# Nanobody variants against a Nostocales SDR oxidoreductase

The target was an SDR family NAD(P)-dependent oxidoreductase from Nostocales, possibly just one domain of it, and the binder was a 125-residue nanobody. All structures and binding effects described here were computed, not measured.

Target sequence: MNHTLKNKRALITGGSRGIGAAIVKRLASVGADIALTYTSSPNQANEVVQAAEALGVQALAIQTGHKSFY

Starting nanobody: DVQLVESGGGLVNPGGSLRLSCAASGRTSSLGIQGWFRQAPGKEREFVVAILWDGRTYDAVSLEGRFTISRDNAKNTVYLQINSLRPEDTAVYYCASGRIAGPGVVYDLLFYLYWGQGTLVTVSS

Computed backbone of the complex, before any changes:
């Protein structure tokens, strides 16, 4: 009933921590599917993806800014 | 909530080619990475190829480019094309997918959450 964004997908840059993670969880709580970006911590990103899925939506995380010179 | 089913395995002659299919069903919009692994008898499961949500592909360098992944989004299916088959390619081939799409995790089987049952490829000697 309170899923006003059902069948919508939101892209949240920097969604694996801080304000971005809070936005992800808020949008998921109203039914939006989530694509979030992260730079260096796939485990931290996975935690946010899992939190969104626990709210009943689909979620994935996309690494951006990957450094190939390491 | 994602199911993966491999098909196309079988017995092939050395030097031949084979195409494996992996049909995905369920909540497929969360698939950030899709890939193939293989496990030969007595060996650990090893990475073969992967494709990211944006179409970038990665392969194991040791396989010398003989393994190519492709995807048909309309059918929710990925394919593994295997060329120039050798007896050492005999293995169970597994389709796998995960929610974390990044170059830094493509080789790490711990980031592949969903797995198919496997399909056996046997290359005769």
């Amino acid at each position: 009933m309170n899923h006003t964004l059902k069948n919508k997908r939101a892209l949240i840059t920097g969604g694996s921590r801080g304000i971005g993670a809070a936005i992800v969880k808020r949008l998921a709580s109203v039914g939006a599917d989530i694509a979030l970006t992260y730079t260096s911590s796939p485990n931290q990103a996975n935690e946010v993806v899992q939190a969104a899925e626990a709210l009943g939506v689909q979620a994935l995380a996309i690494q951006t800014g990957h450094k190939s010179f390491y | 909530d994602v199911q993966l089913v491999e098909s196309g395995g079988g017995l092939v002659n050395p030097g031949g080619s084979l195409r494996l299919s992996c049909a995905a069903s369920g909540r497929t919009s969360s698939l950030g990475i899709q890939g193939w692994f293989r496990q030969a008898p007595g060996k650990e499961r090893e990475f073969v190829v992967a494709i990211l949500w944006d179409g970038r592909t990665y392969d194991a360098v040791s396989l010398e480019g003989r393994f190519t992944i492709s995807r048909d989004n309309a059918k929710n299916t990925v394919y593994l094309q295997i060329n120039s088959l050798r007896p050492e390619d005999t293995a169970v081939y597994y389709c796998a997918s995960g929610r974390i799409a990044g170059p830094g995790v493509v080789y790490d089987l711990l980031f592949y959450l969903y797995w198919g049952q496997g399909t056996l490829v046997t290359v005769s000697s």

Residues are numbered sequentially along each chain, without an antibody numbering scheme.

In the starting design, CDR3 lay along a target strand, with the backbones of binder R99 and A101 hydrogen bonding to those of target A61 and Q63. The loop also reached a helix: R99 formed a salt bridge with target E53, I100 touched target N46, and V105 and F111 rested on target P42. In CDR1, R27 and S29 met target Q58, while W53 of CDR2 lay against target I62.

## Variant 1: S30L and G102Y

This pair ranked worse than the starting design. Binder S30 in CDR1 had grazed target R9 and Q58 to L60, and G102 in CDR3 had grazed target Y38 and Q63. Either larger side chain may have crowded the interface, but no reliable pose emerged to show it.

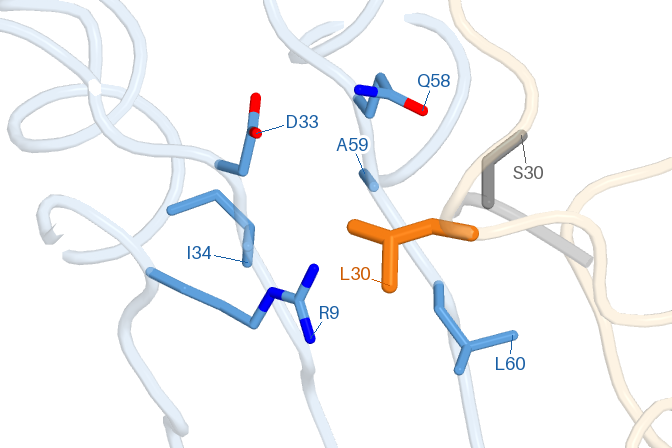
S30L near target R9, Q58 and L60, with the old side chain gray, the new one orange and target residues blue. In every panel, a dashed line is a polar contact in that particular model; some don't hold up in repeat predictions, and the text doesn't count them.

## Variant 2: R27Q and W53D

The design ranked worse with these replacements, and its placement was uncertain. Binder R27 had lain against target Q58, and W53 against target I62. Aspartate is a poor partner for isoleucine, though the loss of arginine could also have mattered.

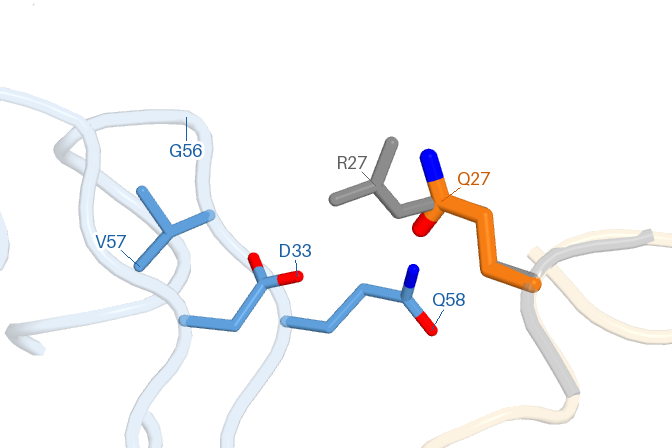
R27Q, laid onto the earlier design's pose, near target V57 and Q58.

## Variant 3: S29R and I100V

Together these ranked better and became the current lead. In CDR1, R29 traded serine's side-chain hydrogen bonds for a salt bridge with target D33, although it also sat near the like-charged target R9. In CDR3, the shorter V100 still touched target Y38 and N46 and added P42 and A61, suggesting a snugger fit. Neither replacement was tested alone.

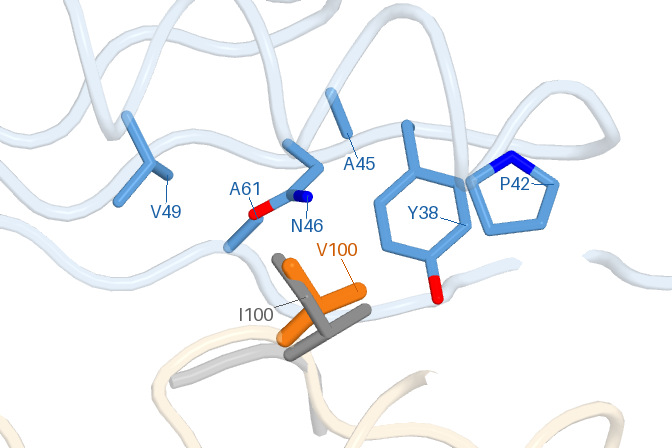
I100V among target Y38, P42, N46 and A61.

## Variant 4: V100T

Threonine ranked about level with the current lead, so valine stayed. Similar in shape, binder T100 gained a hydrogen bond to target N46 but lost contact with target P42. This partly polar site appeared to accept either small, branched residue.

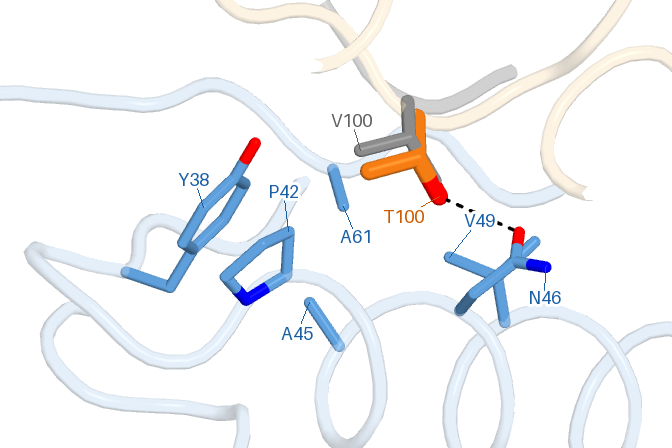
V100T beside target Y38, P42 and N46.

## Variant 5: R29H and Y58I

This variant ranked worse. Binder H29 hydrogen bonded to target Q58 but lacked the bridge to target D33, and neighbouring R27 and S30 lost hydrogen bonds to the target. Binder position 58, in CDR2, made no lasting contact with either side chain. A loosened CDR1 was one possible cause.

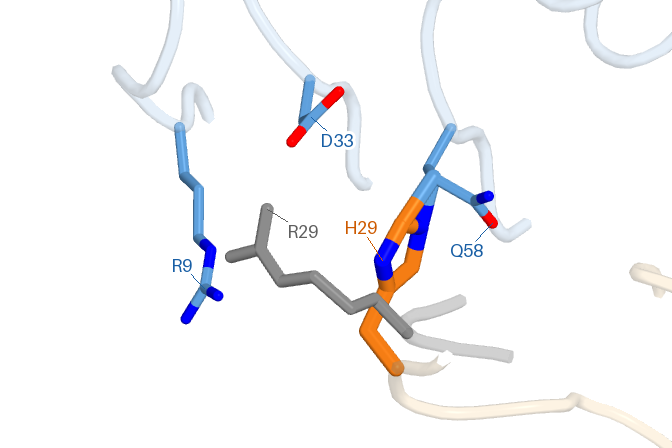
R29H near target R9, D33 and Q58.

## Variant 6: R29N and S30G

A worse ranking followed, with no dependable pose. In the current lead, both binder residues had made backbone hydrogen bonds to target Q58. Glycine may have left this stretch too flexible, and asparagine could not form R29's salt bridge.

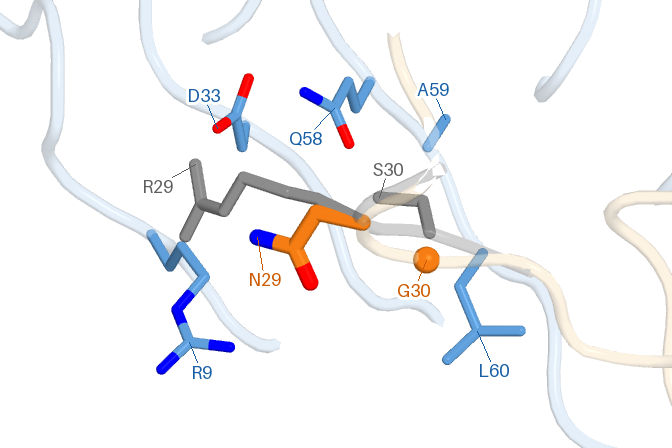
R29N and S30G near target D33, Q58 and L60.

## Variant 7: F111V

On its own, this CDR3 replacement ranked worse and left the binding mode unresolved. The ring of binder F111 had rested on target P42. Aromatic rings stack well against proline, and valine was probably too short to substitute.

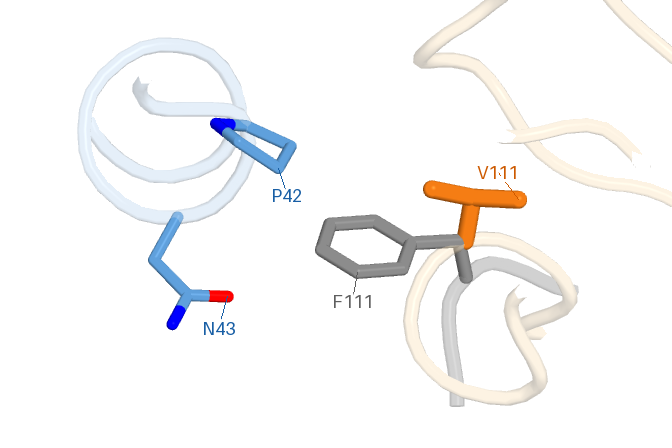
F111V beside target P42 and N43.

## Variant 8: R29S and D108N

The ranking hardly moved, and the current lead was kept. Binder S29 gave up the bridge to target D33 but hydrogen bonded to target Q58 through both backbone and side chain. Position 108 in CDR3 had no persistent target contact before or after. The salt bridge therefore looked dispensable.

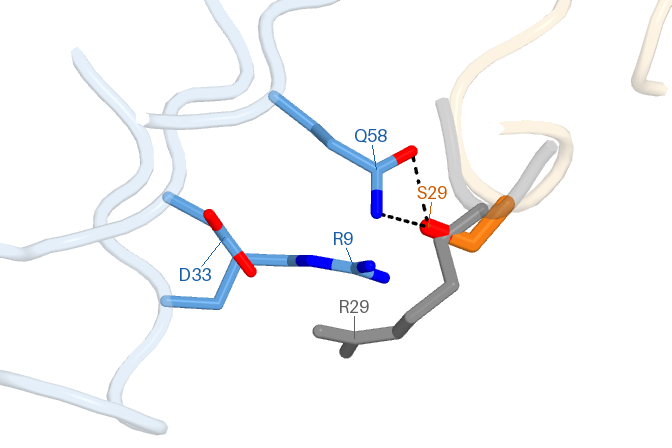
R29S near target R9, D33 and Q58.

## Variant 9: R27F and G102L

These ranked far worse, and the nanobody could not be placed with confidence. Phenylalanine could not reproduce binder R27's side-chain hydrogen bond to the backbone of target V57. Leucine added bulk where G102 passed target Y38 and Q63. Either could have been responsible.

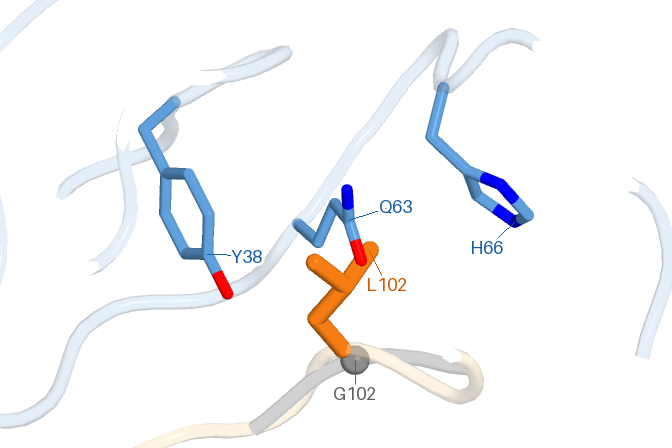
G102L, laid onto the earlier design's pose, near target Y38, Q63 and H66.

## Variant 10: A101N and G104D

The pair ranked worse and gave no trustworthy pose. Both CDR3 residues had bound through their backbones, A101 to target Y38, A61 and Q63, and G104 to target Q63. Larger polar side chains may have been hard to fit so close to the strand.

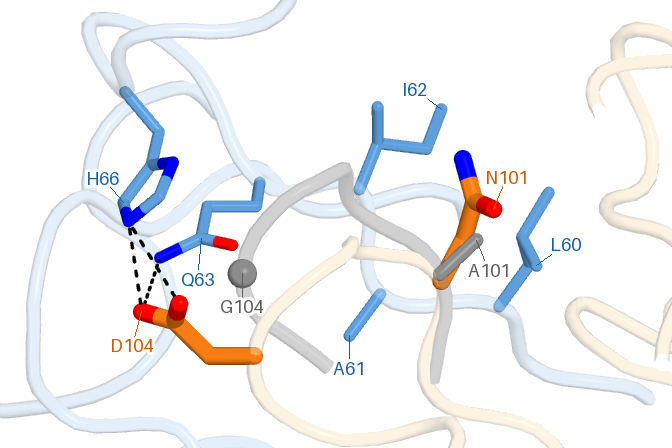
A101N and G104D along target A61, I62 and Q63.

## Variant 11: R29T and Y58S

This combination ranked about the same and was not carried forward. Like serine, binder T29 hydrogen bonded to target Q58 without bridging to target D33, while binder S58 made no sustained contact. A small hydroxyl side chain again seemed adequate at position 29.

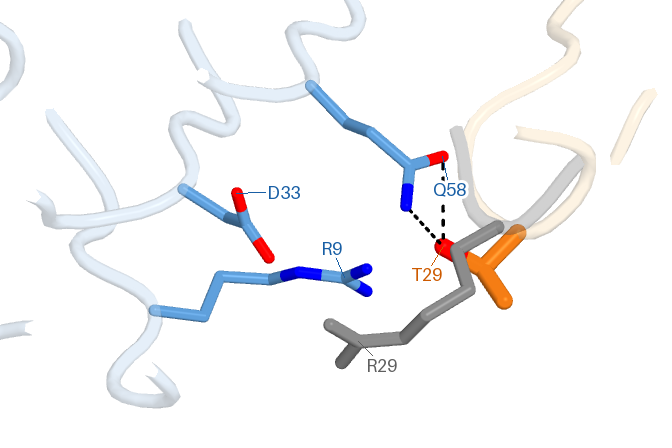
R29T near target R9, D33 and Q58.

## Variant 12: L113R

This single replacement ranked far better and became the current lead. Binder L113, in CDR3, had only brushed target N46, whereas R113 formed a salt bridge with E53 on the target helix. Binder R99 lost its packing against that glutamate. A long, positive side chain evidently suited this acidic spot better than leucine.

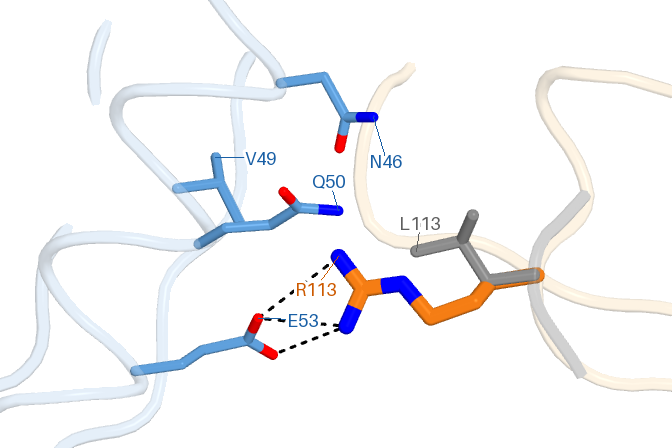
L113R facing target N46, V49, Q50 and E53.

## Variant 13: R27I and F111M

The result ranked worse. Binder I27 still touched target Q58 but lost the hydrogen bond to target V57, and R29 and S30 lost backbone hydrogen bonds to the strand. Binder M111 kept contact with target P42 and added N43. The contacts pointed toward CDR1, without excluding a cost from losing the ring.

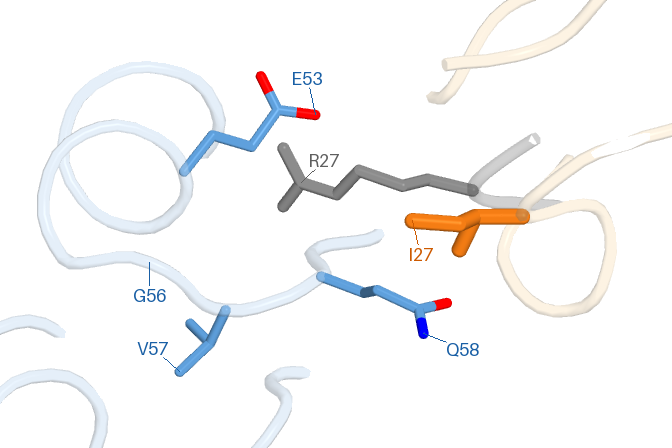
R27I beside target V57 and Q58.

## Variant 14: G32T and F111L

With these two, the design ranked far worse and its pose became uncertain. Binder G32 in CDR1 had only skimmed target L60, and branched threonine may not have fitted there. Leucine also removed the binder's aromatic ring from target P42, so the cause remained ambiguous.

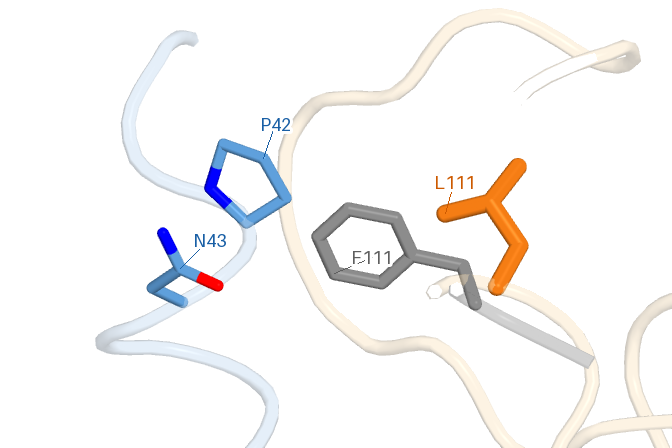
F111L, laid onto the earlier design's pose, near target P42 and N43.

## Variant 15: G32A and G104S

This pair ranked better and took over as the current lead. The methyl group of binder A32 settled against target L60. Binder S104 kept its backbone hydrogen bond to target Q63 and added another through its hydroxyl. Both small additions plausibly filled space without crowding, though their contributions could not be separated.

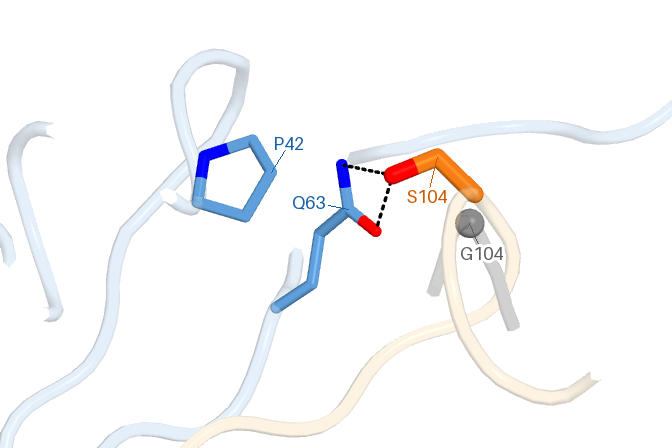
G104S near target P42 and Q63.

## Variant 16: G102A and Y107R

These CDR3 replacements ranked far worse. Binder A102 pressed against target P42 and Q63, while position 107 had no stable target contact as either residue. Binder R27, T28 and R29 all lost hydrogen bonds to the target. Even a methyl at 102 may have shifted the fit, but an indirect effect of R107 was also possible.

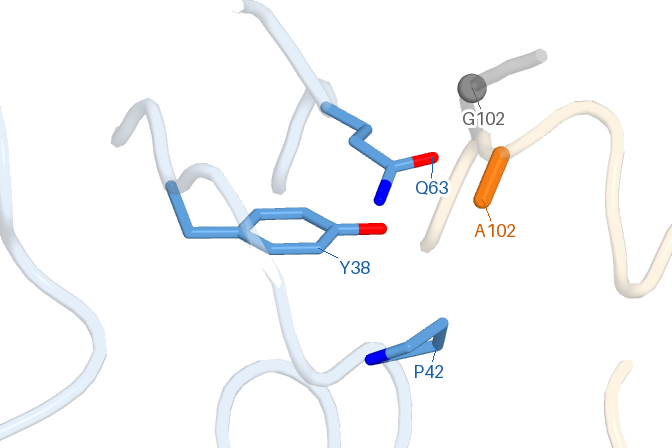
G102A among target Y38, P42 and Q63.

## Variant 17: W53M and A101N

The variant ranked far worse. Binder W53 had covered target R9, A35, L60 and I62, whereas M53 reached only L60 and I62, and binder A32 also lost touch with L60. Binder N101 preserved alanine's backbone hydrogen bonds. Losing the broad tryptophan ring was the likelier cause, though it was not isolated.

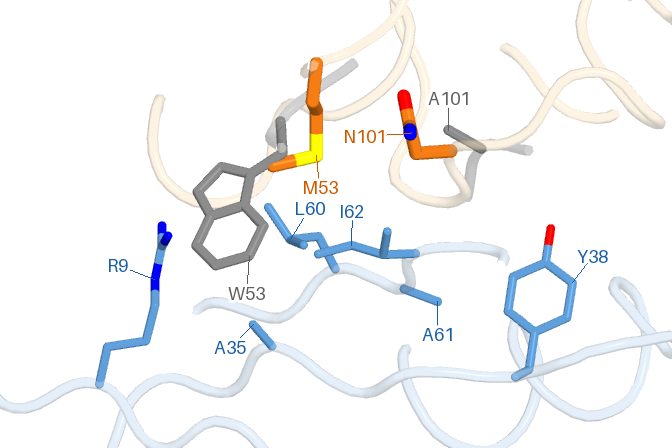
A101N and W53M near target A35, L60, A61 and I62.

## The final design

Variant 15 was the best overall, carrying S29R, G32A, I100V, G104S and L113R. It ranked far better than the start and had a confident predicted interface.

Final sequence: DVQLVESGGGLVNPGGSLRLSCAASGRTRSLAIQGWFRQAPGKEREFVVAILWDGRTYDAVSLEGRFTISRDNAKNTVYLQINSLRPEDTAVYYCASGRVAGPSVVYDLLFYRYWGQGTLVTVSS

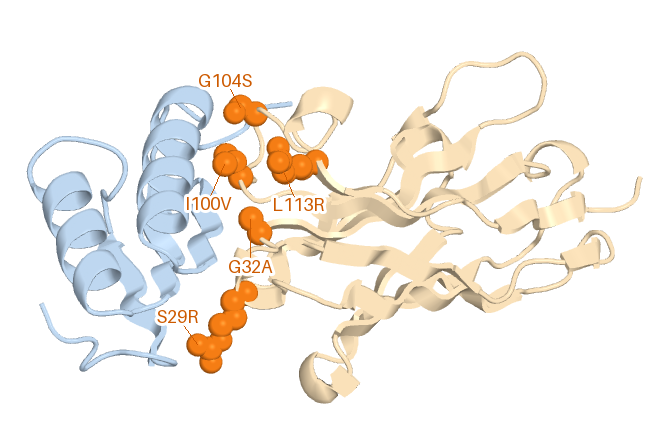
The final complex, with the target pale blue, the binder pale orange and side chains that differ from the start as orange spheres.

## What this target wants

The predictions favor a CDR3 that pairs its backbone with target A61 and Q63 through binder positions 99 and 101. Small side chains suit this stretch: valine or threonine at 100, alanine at 101, glycine at 102 and serine at 104.

On the target helix, they favor F111 against P42 and arginines near E53. L113R was the clearest single gain, although in the final model R99 held the salt bridge and R113's did not persist.

Across the target's strands, they favor binder W53 and A32 over L60, and R27 beside V57 and Q58. Binder position 29 appears to accept arginine, serine or threonine.

The predictions disfavor replacing binder R27, W53 or F111, enlarging G102, or putting histidine or asparagine at 29. Of these cautions, only the one for F111 rests on an isolated replacement.